Substitutions in a minibinder against an LPS-assembly lipoprotein

A phenylalanine on a helix of the target, with binder side chains gathered around it, was the landmark of this site. The target was an LPS-assembly lipoprotein from Rhodospirillales, possibly just one domain of it, and the binder was a helical protein of 77 residues. All structures and effects on binding described here were computed, and none was tested by experiment.

Target sequence: MLSFKFYVLLLSLWSLFGCGFQPLYERHNNGGIADRFLEIEVAPVKNHLGQQFRNELTHQLHGGVTRNRITYRLVTELTESQASLAVQKSAFATRANLTVAANFTLIRDADQMAVFSSTGQSVVSFNILDSEFASSLAKRNARSRAVRELAVAMRLKLASYFESIRKNPGHTNEAK

Starting binder sequence: SHREQLENFILEGLQNLDEVEPELKAAESLEERKEVIKRFSKRMAKERGFTLTEKELKLTVKVLAGAAEINVEEAAQ

A model of the two together, with the target as the first chain:
Amino acid sequence: MLSFKFYVLLLSLWSLFGCGFQPLYERHNNGGIADRFLEIEVAPVKNHLGQQFRNELTHQLHGGVTRNRITYRLVTELTESQASLAVQKSAFATRANLTVAANFTLIRDADQMAVFSSTGQSVVSFNILDSEFASSLAKRNARSRAVRELAVAMRLKLASYFESIRKNPGHTNEAK
Amino acid sequence: SHREQLENFILEGLQNLDEVEPELKAAESLEERKEVIKRFSKRMAKERGFTLTEKELKLTVKVLAGAAEINVEEAAQ
């Protein structure tokens, strides 16, 4: 009996924190683009690198917001390649480049139309060390950096697409 | 396992190298950069309550110092 009234009182107190100091943050956003990002579901991407990319891009698009009206689905295919830079030797090891590339398609859920397609890539360097243990860690870190940079590049292409259709409805469906 | 703990420790160090970027840029030699990384590694281990053997510390410094060199070169482009 007392706990029910106490619970109601706590709920009432909690609702009072919702008033006051919130509007300043959204004036820095180009208000329509951030809302469009919230409408995108990043579809599952195969393998561990793909899951890592999906998580990173979802975080960059949604900013931690967990309830969204999804009106777009983003389908992505990733490839990974590595090339050793045999002519470049640092003070510590042979250098290698890791390339992560994506082909992506933005699909509008209302009509299942592919409204935008593009590509992106990220190239990062890491050391090949004389220990397989150390080299595996350097490469795992390189994958994380490449995925984060790739997600930034794709977010920018999506932003450019939404800005282009805001200005010129019906003219462009592909980033340059 | 201890191997997984060491792996996660080194990966966290790689992700947080920017904490010592000013000291790395101020260093005038490879040995100074290695000392910066060694101090960073020891501080990070203490904060986590993680004990490094001397061999593990040398390995950590090797991985982190190499990555710090690459990050400086990429930023210069």

That phenylalanine, the target's Phe133, lay against the binder's Arg3, Leu6, Glu7 and Leu59. The binder's first helix continued along the target's helical residues Leu137, Arg140 and Asn141. Its third helix reached across the target's loop residue Asp130 to a strand surface formed by Arg95, Ser125, Phe126 and Asn127. Each design below was made from the best design so far and compared with it, and every substitution was in the binder.

Design 1. The substitution p.Gly66Ser added a small polar side chain to the third helix, where glycine had offered only a backbone hydrogen bond to the target's Asn127. Computed binding went up sharply, and this became the best design so far. Ser66 hydrogen-bonded to Asn127 and rested against the target's Leu129. Nearby, the binder's Glu69 gained a salt bridge to the target's Arg95 and its own hydrogen bond to Asn127. Serine probably filled a small gap while suiting the polar asparagine, and it may also have steadied the helix, which glycine tends to loosen.

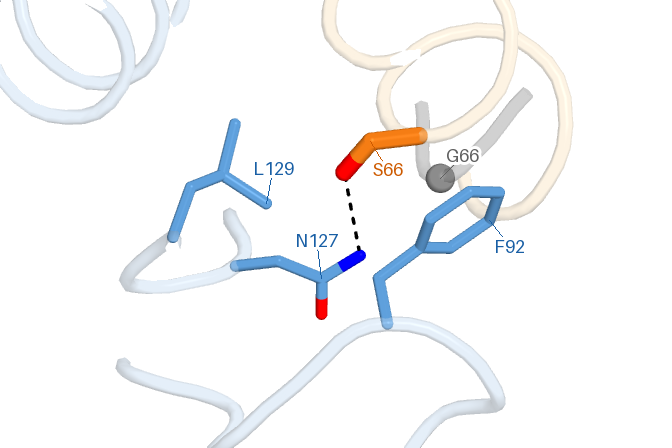
The substitution p.Gly66Ser is shown with the target's Phe92, Asn127 and Leu129, with the old side chain in gray, the new one in orange and target residues in blue. Here and below, any dashes link polar atoms that lie close in one sampled model; the text goes by what most predictions agree on, which may be fewer bonds.

Design 2. In the first helix, p.Leu14Arg put a positive charge in place of a leucine that lay against the target's Asn141. The design ranked worse and was set aside. Arg14 kept that contact and added a hydrogen bond to Asn141, but it also came close to the target's Arg145. The binder's Glu74 gained a salt bridge to Arg145, while its Leu11 lost touch with the target's Arg140. Repulsion between Arg14 and Arg145 plausibly outweighed the new polar bonds.

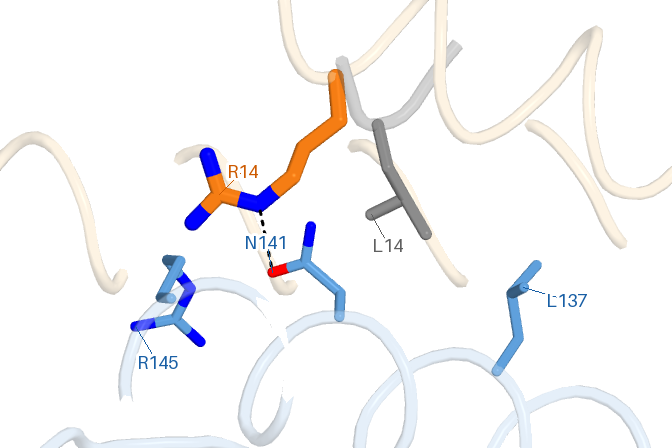
Binder position 14 is shown for p.Leu14Arg, beside the target's Leu137, Asn141 and Arg145.

Design 3. With p.Glu69Pro, the third helix gave up the glutamate that paired with the target's Arg95 and hydrogen-bonded to its Asn127. By the model, this design was far less likely to bind, and it was dropped. No reliable bound arrangement emerged, so there were no new contacts to inspect. Proline lacks the backbone amide hydrogen that a helix needs, and it may have distorted the stretch carrying the binder's Ser66 and Ile70.

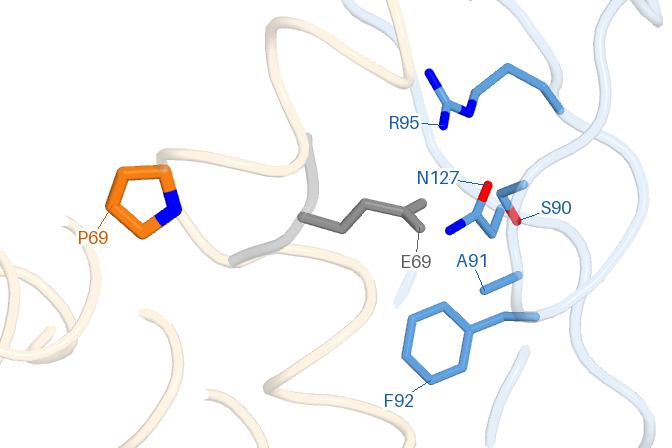
The p.Glu69Pro variant is laid onto the earlier design's pose, with the target's Ser90, Ala91, Phe92, Arg95 and Asn127.

Design 4. The substitution p.Leu14Met exchanged the leucine against the target's Asn141 for a longer, unbranched, uncharged side chain. It was expected to enhance affinity, and Met14 joined Ser66 in the best design so far. Methionine touched the target's Leu137 as well as Asn141, and the binder's Leu11 now reached Asn141 too. Its flexibility probably let it extend the nonpolar packing along the target helix without bringing a positive charge near Arg145, as arginine had.

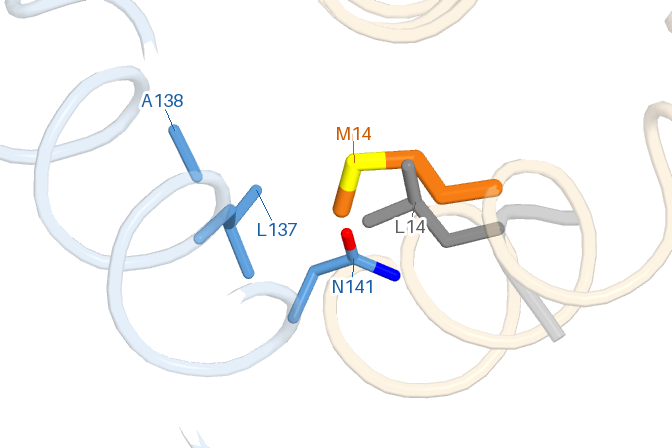
The target's Leu137, Ala138 and Asn141 are drawn around p.Leu14Met.

Design 5. Glu7 in the first helix leaned on the target's Phe133 and Leu137 and formed a salt bridge with its Arg140, and p.Glu7Met removed its charge. Computed binding was essentially unchanged, so the glutamate stayed. Met7 preserved both nonpolar contacts without the salt bridge, and the binder's Leu11 slipped away from the target's Asn141. Either the ion pair contributed little, or the greasier side chain made up for its loss.

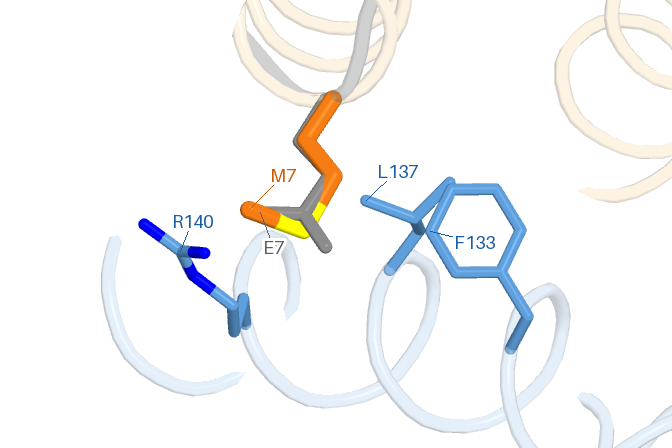
This view shows p.Glu7Met with the target's Phe133, Leu137 and Arg140.

Design 6. The substitution p.Glu74Asp shortened an acidic side chain in the third helix that only grazed the target's Ser125 and Arg145. The design ranked about level with the best design so far and was not adopted. Asp74 made no lasting contact with the target. The position apparently lay at the rim of the interface, with little to lose.

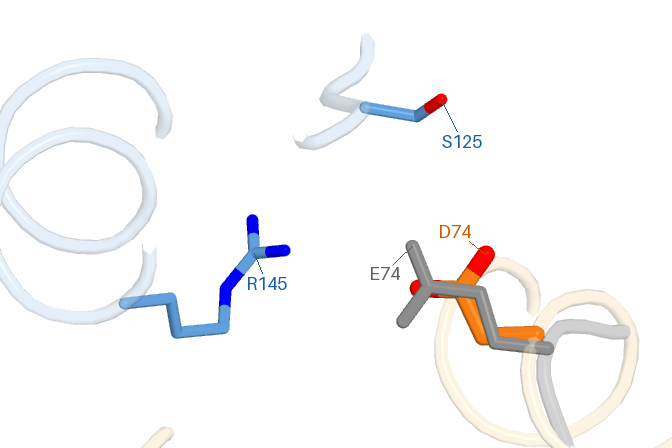
The substitution p.Glu74Asp appears with the target's Ser125 and Arg145.

Design 7. In the first helix, p.Gln15Asn shortened an amide side chain that brushed the target's Asn141 and Ser144. No real effect on affinity was expected, and Gln15 was retained. Asn15 did form a hydrogen bond to Asn141. At the edge of an interface, such a bond may simply replace one to water and bring little net gain.

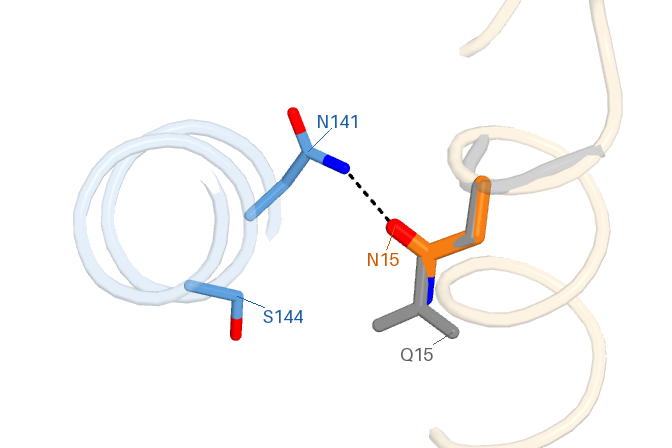
The target's Asn141 and Ser144 are shown next to p.Gln15Asn.

Design 8. Ile70 in the third helix sat on the target's strand residues Arg95, Ser125 and Phe126, and p.Ile70Met traded its branched side chain for a linear one. Computed binding went down, so isoleucine was kept. Met70 touched the same residues, but the binder's Ser66 lost its contact with the target's Leu129. The compact, more rigid isoleucine may have seated the helix better on the strands. The exchange of a branched residue for methionine, helpful at position 14, thus did not transfer to this surface.

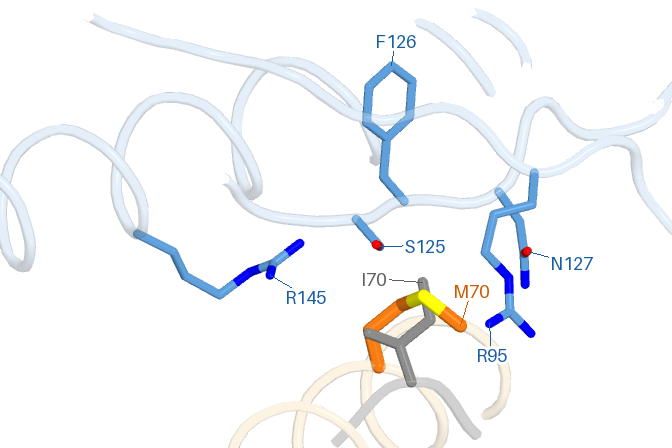
Binder position 70 is shown for p.Ile70Met, with the target's Arg95, Ser125, Phe126, Asn127 and Arg145.

Design 9. The substitution p.Glu69Gln kept the shape but removed the charge of the glutamate bonded to the target's Arg95 and Asn127. By the model, the design was about as likely to bind as before, and Glu69 remained. Gln69 lost both bonds and made only glancing contact with the target's Ser90, Phe92 and Arg95. Those bonds therefore seemed dispensable, which suggested that proline had done its damage in design 3 through the backbone.

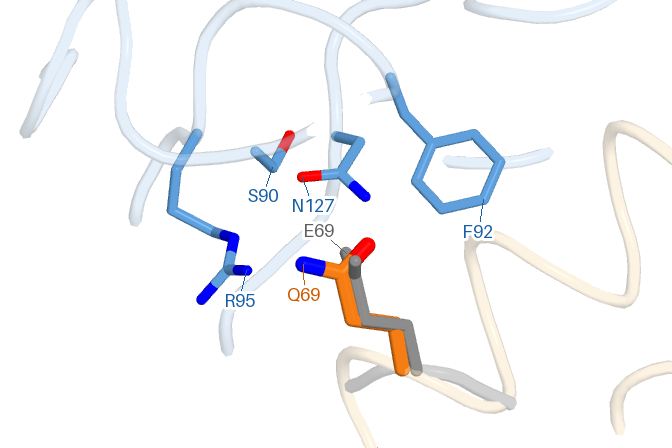
This close-up shows p.Glu69Gln among the target's Ser90, Phe92, Arg95 and Asn127.

Design 10. Aromatic rings entered together through p.Glu7Phe, p.Met14Tyr and p.Glu74Tyr. Glu7 had contacted the target's Phe133, Leu137 and Arg140, Met14 had lain on its Leu137 and Asn141, and Glu74 had skimmed its Ser125 and Arg145. The combination ranked far worse and was discarded. The model could not place the binder with confidence. Rigid rings at positions 7 and 14 may have crowded the target helix, but no single substitution could be blamed.

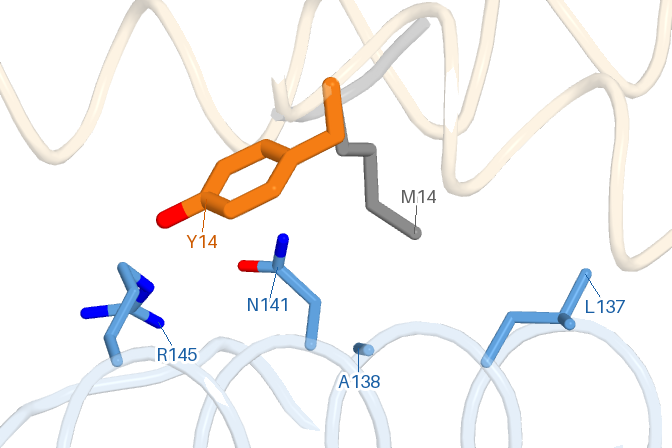
The variant containing p.Met14Tyr is laid onto the earlier design's pose, with the target's Leu137, Ala138, Asn141 and Arg145.

Design 11. With p.Ser66Met, a long nonpolar side chain replaced the serine that hydrogen-bonded to the target's Asn127 and touched its Leu129. This was expected to reduce affinity greatly, and Ser66 was kept. Met66 lay against both residues but bonded to Asn127 only through its backbone, as glycine had. The binder's Glu69 lost its bonds to the target's Arg95 and Asn127, while its Ile10 gained contact with the target's Phe133. Since design 9 had tolerated the loss of those bonds, the likelier cause was a side chain too bulky and nonpolar for this spot, shifting the helix.

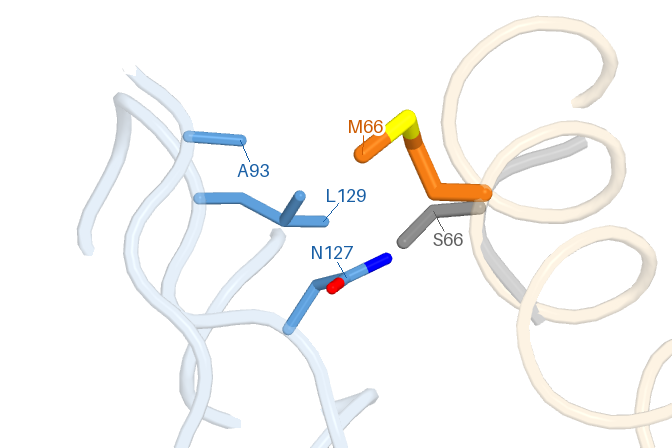
The substitution p.Ser66Met is drawn with the target's Ala93, Asn127 and Leu129.

Design 12. This design combined p.Arg3Tyr and p.Leu11Ile in the first helix with p.Leu59Arg in the third. Arg3 and Leu59 had flanked the target's Phe133, and Leu11 had spanned its Leu137, Arg140 and Asn141. Computed binding fell, and none of the substitutions was carried forward. Tyr3 and Arg59 still touched Phe133, now joined by the binder's Ile10, while Ile11 no longer reached Asn141. A charge at position 59 or a poorer fit at position 11 could have been responsible, but the contacts did not settle the matter.

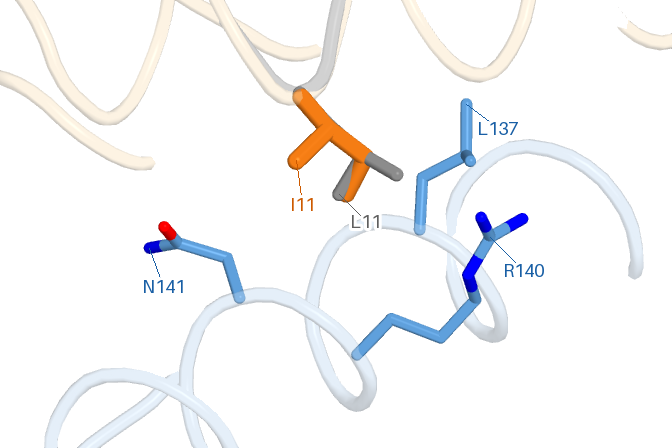
The target's Leu137, Arg140 and Asn141 are shown around p.Leu11Ile.

Design 13. The substitution p.Asn8Asp placed a negative charge in the first helix, where asparagine had only lightly touched the target's Arg140. The ranking hardly moved, and Asn8 stayed. Asp8 remained just as marginal and formed no salt bridge. An opposite charge nearby was apparently of little use without a geometry that let the pair meet.

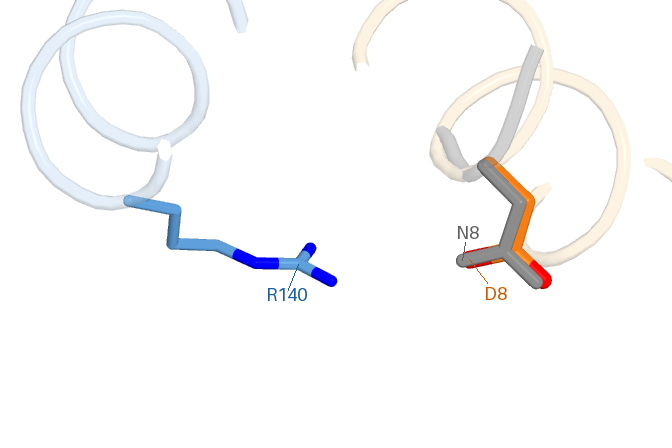
This view shows p.Asn8Asp and the target's Arg140.

Design 14. The first helix received p.Leu6Tyr, p.Leu11Val and p.Gln15Trp. Leu6 had rested on the target's Phe133, Leu11 had covered its Leu137, Arg140 and Asn141, and Gln15 had grazed its Asn141 and Ser144. The result was less likely to bind, by the model, and was set aside. Tyr6 stayed on Phe133, Trp15 spread over the target's Ser144, Arg145 and Arg148, and the binder's Asn8 gained a hydrogen bond to Arg140. Val11, however, kept only Arg140. Contacts added at the rim may not have repaid the lost packing on Leu137, although the substitutions were not tested separately.

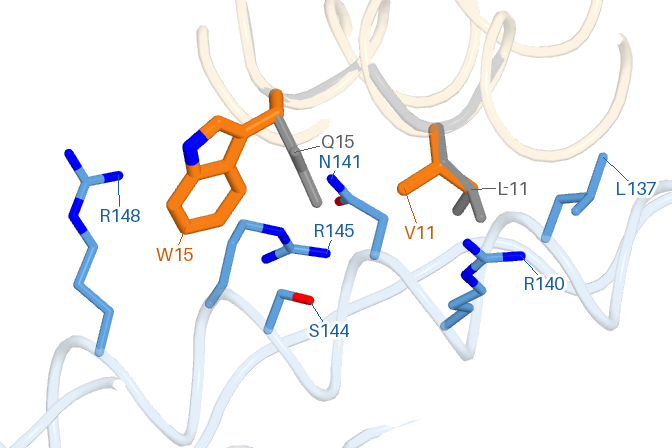
The old binder is laid onto the new pose to show p.Leu11Val and p.Gln15Trp with the target's Leu137, Arg140, Asn141, Ser144, Arg145 and Arg148.

Design 15. Here p.Leu30Glu in the second helix accompanied p.Lys62Tyr and p.Ala67Gln in the third. Lys62 had formed a salt bridge with the target's Asp130. Ala67 had no stable contact, and neither did Leu30, although it had touched the target's Phe92 in the starting design. Computed binding rose, and all three substitutions entered the best design so far. Tyr62 nestled against the target's Phe92, Leu129, Asp130 and Ala134, and hydrogen-bonded to both the side chain and the backbone of Asp130. Glu30 stayed clear of the target, Gln67 just brushed its Asn141 and Arg145, and the binder's Glu69 lost its hydrogen bond to the target's Asn127. Tyrosine, with a ring for the nonpolar loop residues and a hydroxyl for the aspartate, offered the most plausible explanation, but its effect was not isolated.

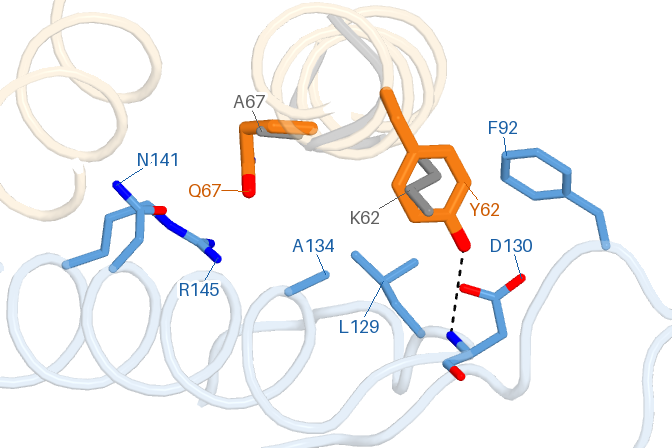
The substitutions p.Lys62Tyr and p.Ala67Gln are shown with the target's Phe92, Leu129, Asp130, Ala134, Asn141 and Arg145.

Design 16. The substitution p.Thr53Ser removed a methyl group from a binder loop residue that had no persistent contact with the target. Computed binding stayed about the same, and Thr53 was retained. Ser53 did not engage the target either, as might be expected of a conservative change away from the interface.

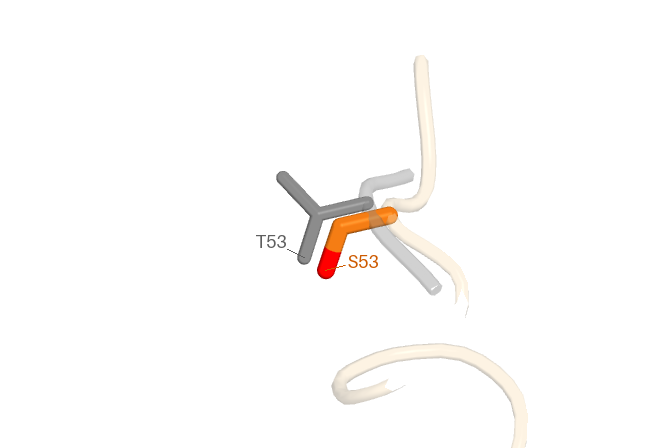
The substitution p.Thr53Ser is shown, with no target residue close enough to be drawn.

Design 15 was the best overall, carrying p.Leu14Met, p.Leu30Glu, p.Lys62Tyr, p.Gly66Ser and p.Ala67Gln. It ranked far better than the starting design, and its interface was predicted with confidence.

Final binder sequence: SHREQLENFILEGMQNLDEVEPELKAAESEEERKEVIKRFSKRMAKERGFTLTEKELKLTVYVLASQAEINVEEAAQ

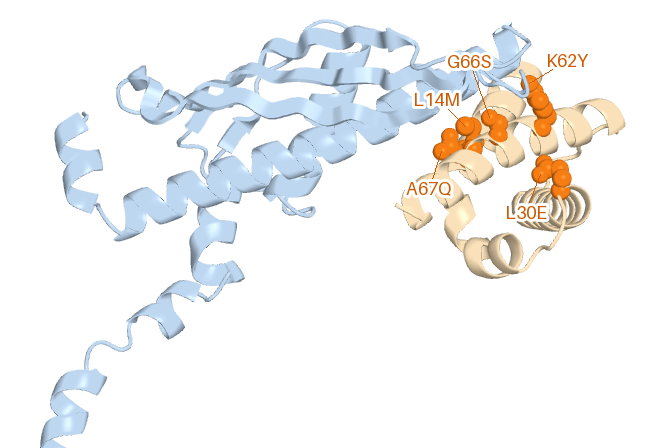
The whole final complex is shown with the target in pale blue, the binder in pale orange and the side chains that differ from the start as orange spheres.

Against this target, the predictions favored nonpolar packing along its helix, joined to closely fitted contacts on its loop and strands. The binder's Arg3, Leu6, Glu7 and Leu59 surrounded the target's Phe133, its Ile10, Leu11 and Met14 covered Leu137, and its Val63 met Ala134. Position 14 did best with a flexible, uncharged side chain, and leucine remained the safer choice at position 11, although its alternatives were tried only in combinations. In the third helix, the predictions favored a small hydrogen-bonding residue at position 66 facing the target's Asn127, a compact branched one at position 70 on the strands and, less certainly, a tyrosine at position 62 on the loop around the target's Asp130. The charges at binder positions 7 and 69 were replaceable, and conservative changes at positions 8, 15 and 74 made little difference. The predictions argued against a positive charge near the target's Arg145, bulk at binder position 66, proline within the third helix, and aromatic rings introduced together at positions 7, 14 and 74.